Side-chain replacements at the interface between a nanobody and MepB

The target was the MepB protein from Bacillota, or possibly one domain of it: MDDKNFIRYIGDYRVHDSSIETILQNEDIIQVYLISNENEKIIVTFIDVKSMKSNRPEGMILYSISEMKEQPPFRKFIFVNWDEDNDASLEIIAKDCIFNN

The starting binder was a nanobody of 125 residues: QVQLVESGGGSVQAGGSLRLSCVASGDVDSILILGWFRQAPGKEREGVAALDVVFRKTYYADSVKGRFTVSLDNAKNTVYLQMNSLKPEDTALYYCAASTAPYPPSIRPERYGYWGQGTQVTVSA

Structure prediction before any mutation:
């Protein structure tokens, strides 16, 4: 991951140390269900999804959701794995993301 | 660009303490992770401690846990390494390192793109 491409962390403090519970996709909308370290449910909804690349993402413990540089109007979101020795991964390219409870 | 300058090294007897400082300058707002590494003569560079600037998480090598503490003063752009109960085995050149990539704190030197020149710590029996 190129550090010059990092834009910002997505979401609030609850994303840090959360885990991916499930991922639901309906056409160009993806909903990622997270469970915080205090068992709070967090839903991140991606709108106008261009692509999703994943490798065994459910159960992954997140360090962050990081936005990386991407060609407008799209935005690139990396779900960063805490465990640098684990190859679980999730990357979403979409026009927007929204946090719901 | 990030510049890192270490200070505070020196000679102490075993059981003593030292505090290392690392002052960051340049594009300091881009720094996400700060780490301390060391290299003894004839050995590979090894990670000692790391600190996440944003989430304030800290990580230590097993060999220094309970003896060393990393901390950050954001107002001074300075990271510290408090070294207590020093042993001759802690003798090394100590480096400050910084990462601007959004990875977890790590003791892997390849995760860090910016390095200081090092400060020598010598612990005598």

Residues are numbered sequentially along each chain, without an antibody numbering scheme. All structures and binding outcomes described here were predicted by computer, and none was measured.

The site on the target combined an N-terminal patch (M1, D3 and F6), strand residues including Y9, D17, Y63 and S66, and loop residues H16, W82, E84 and D85. The nanobody approached it with L32 in CDR1, CDR2 residues between D52 and K57, and a proline-rich CDR3. Each candidate was compared with the parent sequence, meaning the best design up to that point, and its replacements were carried forward only where stated.

Once L32I and R108N were made, the predicted interaction with the target was severely undermined. Binder L32 had rested against target F6, and binder R108 had formed salt bridges with target E84 and D85. Asparagine cannot supply that charge, and isoleucine branches closer to the backbone than leucine. No reliable complex emerged, however, so the two effects could not be separated.

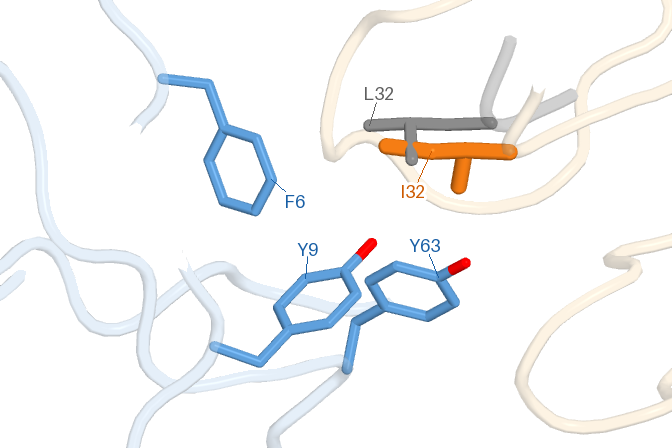
L32I near target F6, Y9 and Y63, with the old side chain in gray, the new one in orange and target residues in blue. In every panel, a dashed line is a polar contact in that particular model; the discussion ignores those that don't recur across predictions.

Predicted binding after P105A and Y114F deteriorated. Binder P105 had lain against target Y63 and W82, whereas the smaller alanine only grazed Y63, and binder P102 also lost contact with target S66. Position 114 made no consistent contact with either side chain. Reduced cover of the aromatic surface was therefore the likelier cause, although it was not isolated.

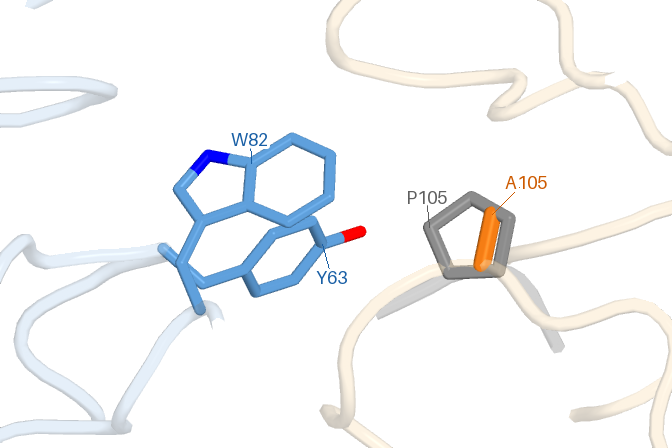
P105A with target Y63 and W82.

The Y103F and P104K variant was predicted to bind far worse, and could not be placed reliably on the target. Binder Y103 had touched target M1, and P104 had sat against target Y63 and W82. Phenylalanine removed only a hydroxyl, whereas lysine put a flexible, charged chain where a rigid ring had met aromatic residues, plausibly the greater disturbance.

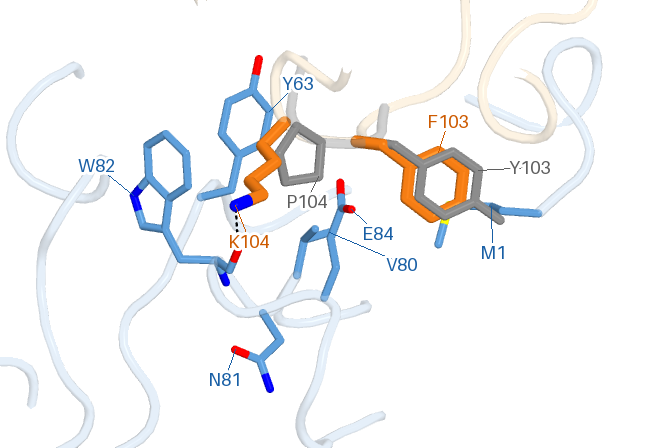
P104K and Y103F with target M1, Y63, V80, N81, W82 and E84.

Evaluation of F55V with Y59S suggested poorer binding. The ring of binder F55 had spanned target Y9, H16 and Y63, but valine only brushed the latter two. Binder K57 lost its hydrogen bond to target H16, and new contacts with target Y63, M68 and V80 did not compensate. Valine was probably too short, although the change at 59, a position without regular target contact, may also have contributed.

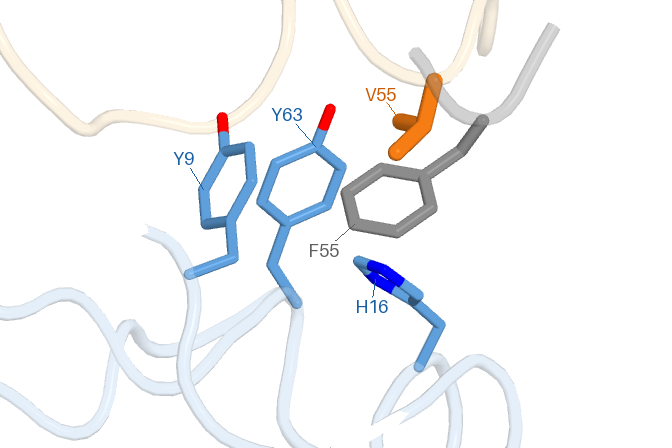
F55V with target Y9, H16 and Y63.

Binding after P102L and P104F was predicted to be reduced. Binder P102 had nestled among target M1, F6, Y9 and S66, while leucine made no lasting contact. F104 reached target Y63, V80 and E84 but no longer W82. The nanobody shifted, gaining some contacts but breaking the bonds from its K57 to target H16 and D17. The prolines may have helped to position the whole binder.

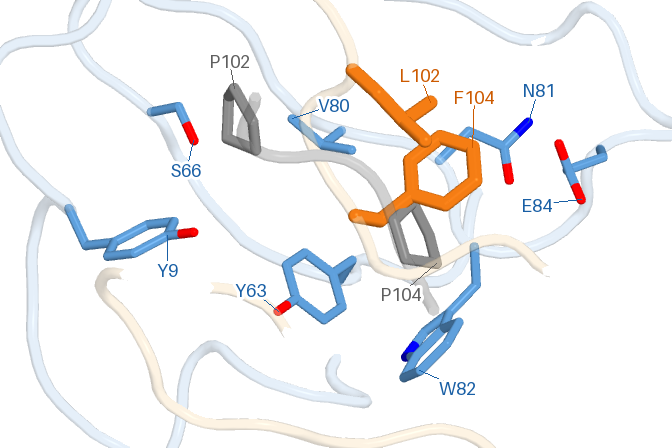
P104F and P102L with target Y9, Y63, S66, V80, W82 and E84.

Once Y59W was made, the modelled interaction was weakened. Neither ring at binder position 59 contacted the target consistently, but binder P105 lost its contact with target W82. The bulkier indole may have disturbed CDR3 indirectly, though the contacts gave no firm explanation.

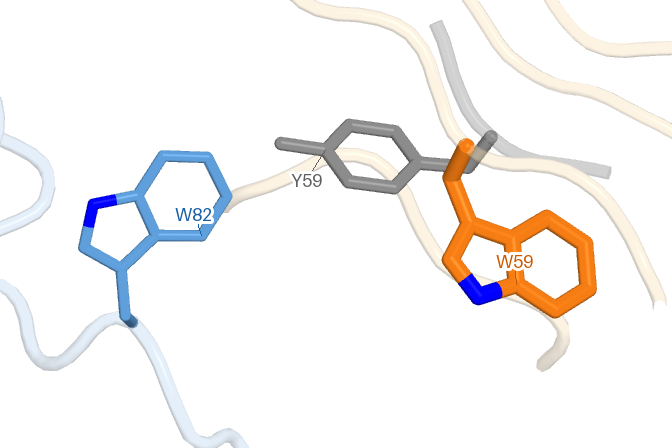
Y59W with target W82.

Predicted binding after T100Y and P102Y deteriorated sharply, leaving no dependable arrangement of the complex. Binder T100 had hydrogen-bonded to target D3, and P102 had fitted beside target M1 and F6. Two large aromatic side chains may have been more than this part of the site could accommodate.

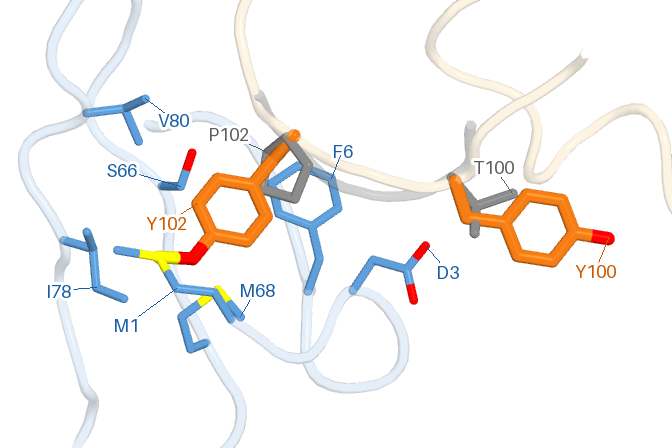
P102Y and T100Y with target M1, D3, F6, S66, M68, I78 and V80.

The K57R and Y103L variant was predicted to bind better, and became the parent sequence. Like lysine, binder R57 hydrogen-bonded to target H16, formed a salt bridge with D17 and lay against W82. L103 kept the contact with target M1, while binder D52 lost its packing against target Y63 but retained the hydrogen bond. Arginine's flat, charged head suits a carboxylate beside aromatic rings, but the contacts changed too little to explain the gain or assign it to either replacement.

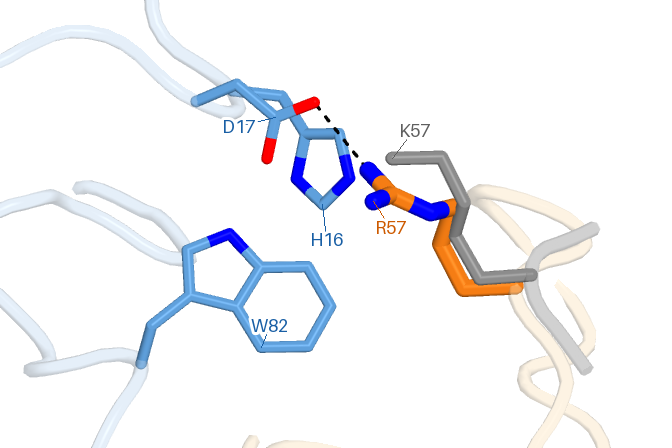
K57R with target H16, D17 and W82.

Evaluation of D52Y suggested far poorer binding, with no trustworthy placement of the nanobody. Binder D52 had made a hydrogen bond to target Y63. As the only replacement, tyrosine accounted for the loss, probably because its ring could neither fit the same space nor reproduce the geometry of the short carboxylate.

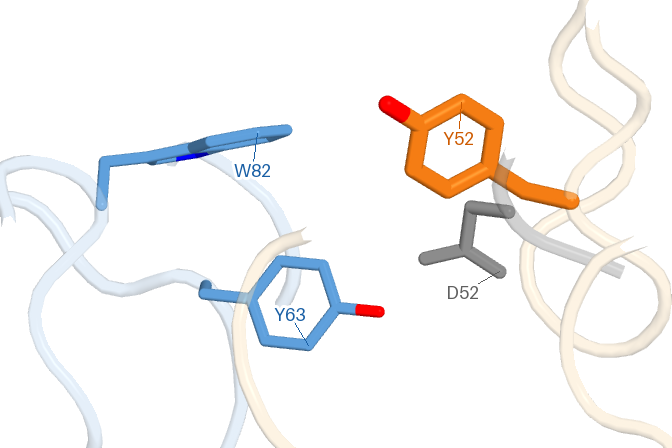
D52Y with target Y63 and W82.

With P102D, binding was predicted to be reduced. In this parent sequence, binder P102 touched target M1, D3, F6, Y9 and S66. Aspartate kept only F6 and S66, gaining a hydrogen bond to the latter. That bond apparently did not repay the loss of the compact nonpolar ring, and a negative charge near target D3 may have added to the cost.

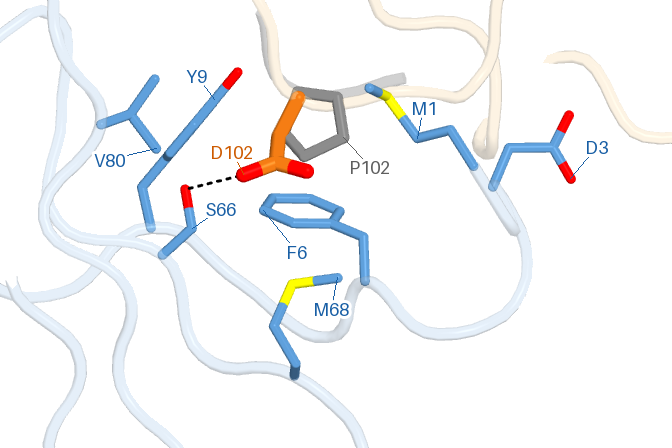
P102D with target M1, D3, F6, Y9 and S66.

Once P105L was made, the predicted interaction was strengthened, and the replacement was carried forward. Both proline and leucine at binder position 105 lay against target Y63. The gain came even though binder P102 lost target Y9, and binder R108 lost its packing against target E84 and its salt bridge with D85. Leucine may have covered the tyrosine ring more fully, which would agree with the earlier decline when alanine was present.

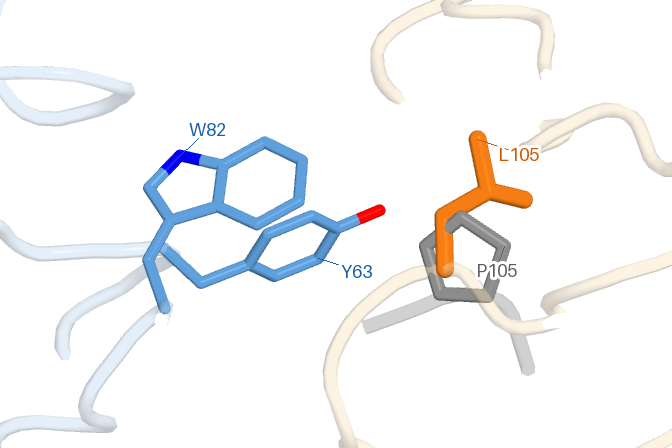
P105L with target Y63 and W82.

Predicted binding after V53P and L103R improved, and both entered the parent sequence. Binder position 103 exchanged its contact with target M1 for a salt bridge with E84. Binder R108 moved its own salt bridge from E84 to D85, so that the two arginines engaged different carboxylates, while P102 lost contact with target D3. Better charge pairing was a reasonable explanation, but P53, though making no regular target contact, might have helped by stiffening CDR2.

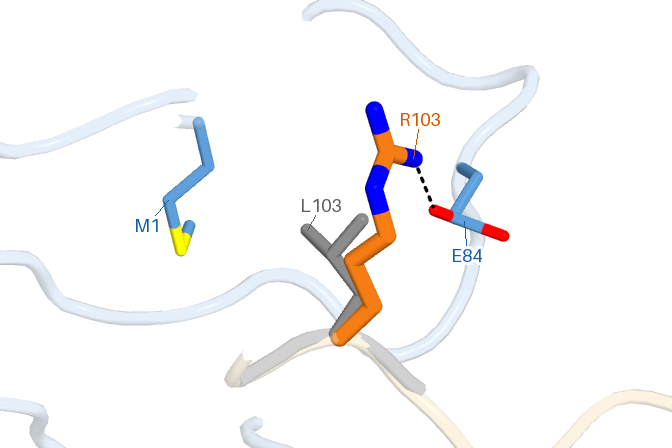
L103R with target M1 and E84.

The L32M and T100H variant was predicted to bind much worse. Binder M32 kept the contact with target F6 and extended to Y9, but H100 scarcely reached target D3, to which threonine had hydrogen-bonded. Binder P102 also lost contact with target M68. The missing hydrogen bond may have mattered, although methionine could have shared the responsibility.

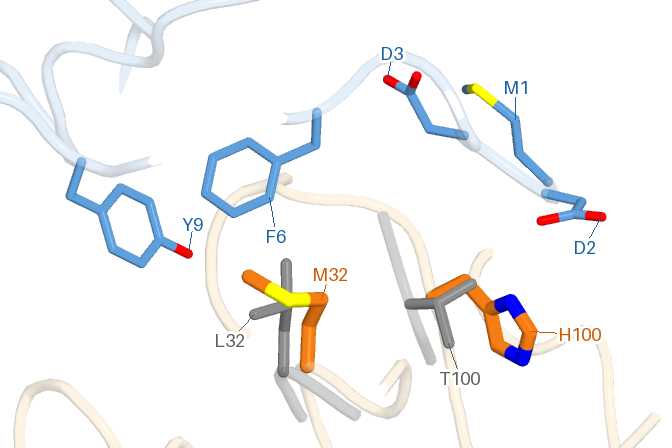
L32M and T100H with target M1, D2, D3, F6 and Y9.

Evaluation of R103Y with R108K suggested poorer binding. Restoring tyrosine at binder position 103 removed its salt bridge with target E84 and left only glancing contacts with M1 and Y63. K108 bridged both E84 and D85, where arginine had bridged D85, and binder S106 gained a hydrogen bond to E84. Since these additions did not prevent the decline, a positive charge at 103 appeared useful, though it was not tested alone.

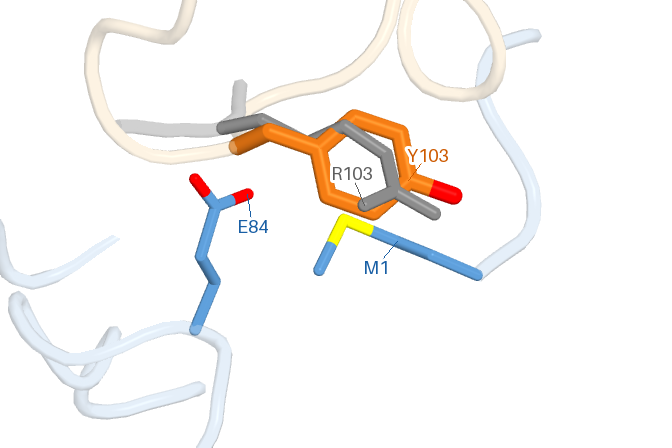
R103Y with target M1 and E84.

With P102F, binding was predicted to be greatly reduced. Binder P102 had by now settled against target M1, F6 and M68. Phenylalanine touched a broader surface, comprising target D3, F6, S66, M68, I78 and V80, but binder T100 lost both its hydrogen bond and its packing with D3. Removing proline probably altered the loop, and the added hydrophobic contact did not make up for it.

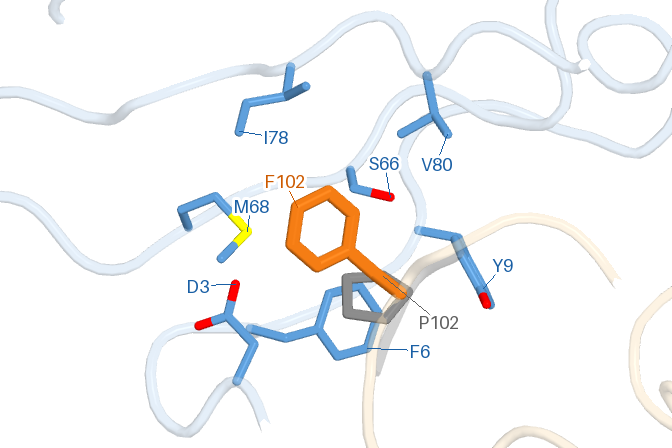
P102F with target D3, F6, S66, M68, I78 and V80.

Once D52Y and P102R were made, the predicted interaction was badly undermined, and no credible complex was obtained. The replacements removed binder D52's hydrogen bond to target Y63 and put a long, charged chain where P102 had met nonpolar target M1, F6 and M68. D52Y had been similarly damaging alone, so little could be learned about the arginine.

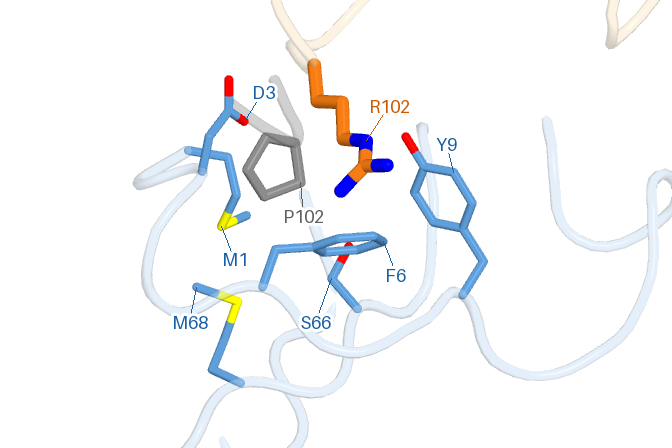
P102R with target M1, D3, F6, Y9, S66 and M68.

Predicted binding after P102F and R108T deteriorated greatly. Binder F102 again spread as far as target I78 and V80, while T100 lost its packing against target D3. Binder T108, short and neutral, made no lasting contact in place of the salt bridge with target D85. P102F alone had already caused a large decline, so the cost of losing that bridge remained uncertain.

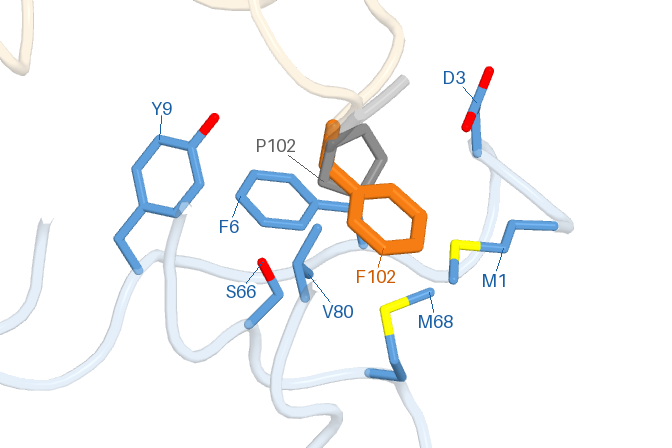
P102F with target M1, D3, F6, Y9, S66, M68 and V80.

The L32N and T100S variant was predicted to bind far worse. Polar N32 made only faint contact with target F6 and Y9, where the binder's leucine had rested firmly against F6. Binder S100 preserved the hydrogen bond to target D3 but, lacking threonine's methyl group, lost the packing. Keeping that bond was thus insufficient, and nonpolar contact at one or both positions seemed to matter.

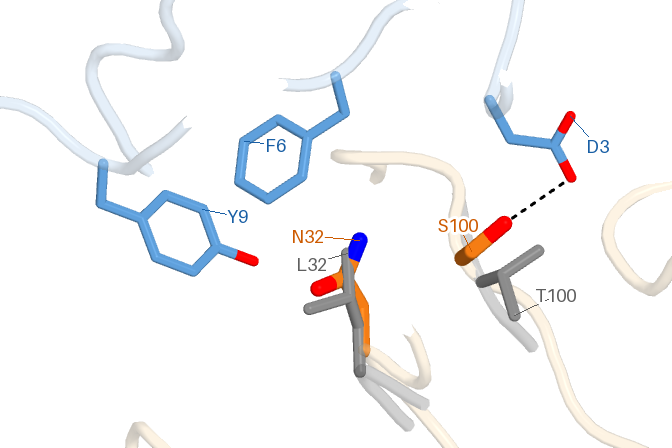
T100S and L32N with target D3, F6 and Y9.

Evaluation of F55V with R108L suggested much poorer binding, and the nanobody found no reliable position. Binder F55 had covered target Y9, H16, Y63 and S64, and R108 had paired with target D85. Shrinking an aromatic contact while removing a salt bridge probably weakened two separate parts of the interface at once.

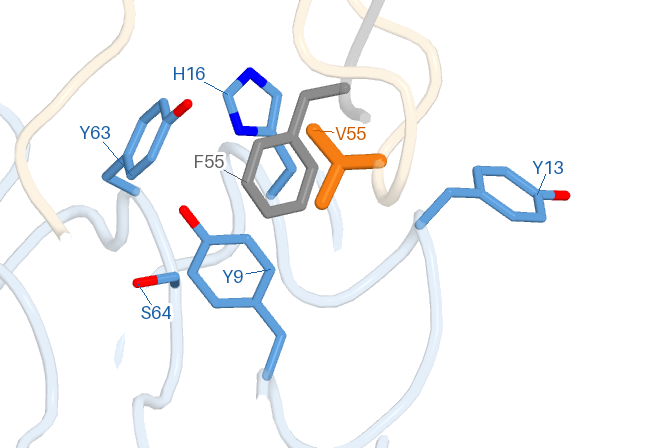
F55V with target Y9, Y13, H16, Y63 and S64.

The best design overall carried V53P, K57R, Y103R (reached through leucine) and P105L. It was predicted to bind far better than the starting nanobody, through a confidently modelled interface.

Its sequence was: QVQLVESGGGSVQAGGSLRLSCVASGDVDSILILGWFRQAPGKEREGVAALDPVFRRTYYADSVKGRFTVSLDNAKNTVYLQMNSLKPEDTALYYCAASTAPRPLSIRPERYGYWGQGTQVTVSA

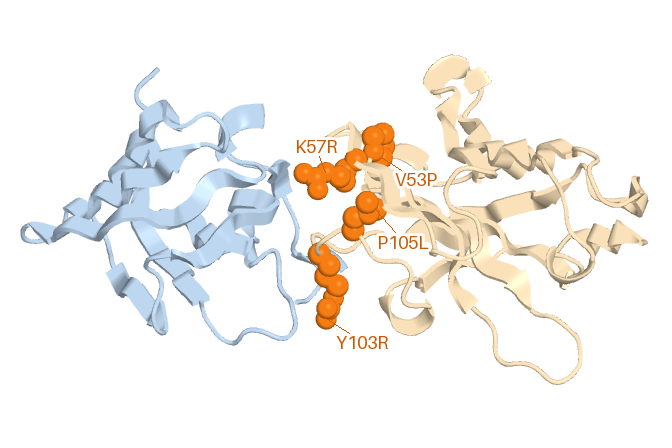
The final complex, with the target in pale blue, the binder in pale orange and side chains that differ from the start as orange spheres.

Taken together, the predictions favored nonpolar cover of the target's aromatic residues, supported by short polar side chains and positive charges. Binder F55 lay across target Y9, H16, Y63 and S64, with V54 beside Y9. Binder P104 met target Y63, V80, W82 and E84, and leucine was preferred to proline at 105, against Y63. At the target's N-terminal patch, the favored binder residues were leucine at 32 against F6, threonine at 100 bonded to D3, and proline at 102 against M1, F6 and M68. Binder D52 supplied a hydrogen bond to target Y63. The target's acidic residues were best matched by arginines, with binder R57 at D17, R103 and R111 at E84, and R108 at D85.

The clearest changes to avoid, each predicted to be harmful alone, were tyrosine at binder position 52, aspartate or phenylalanine at 102, and tryptophan at 59. Candidates that altered L32, T100 or P104, shortened F55 or removed the charge at 108 also fared worse, but always carried a second replacement. Additional contacts did not in themselves bring better predicted binding, which favored keeping the compact residues at 100, 102 and 104 and placing positive charge within reach of the target's acidic loop.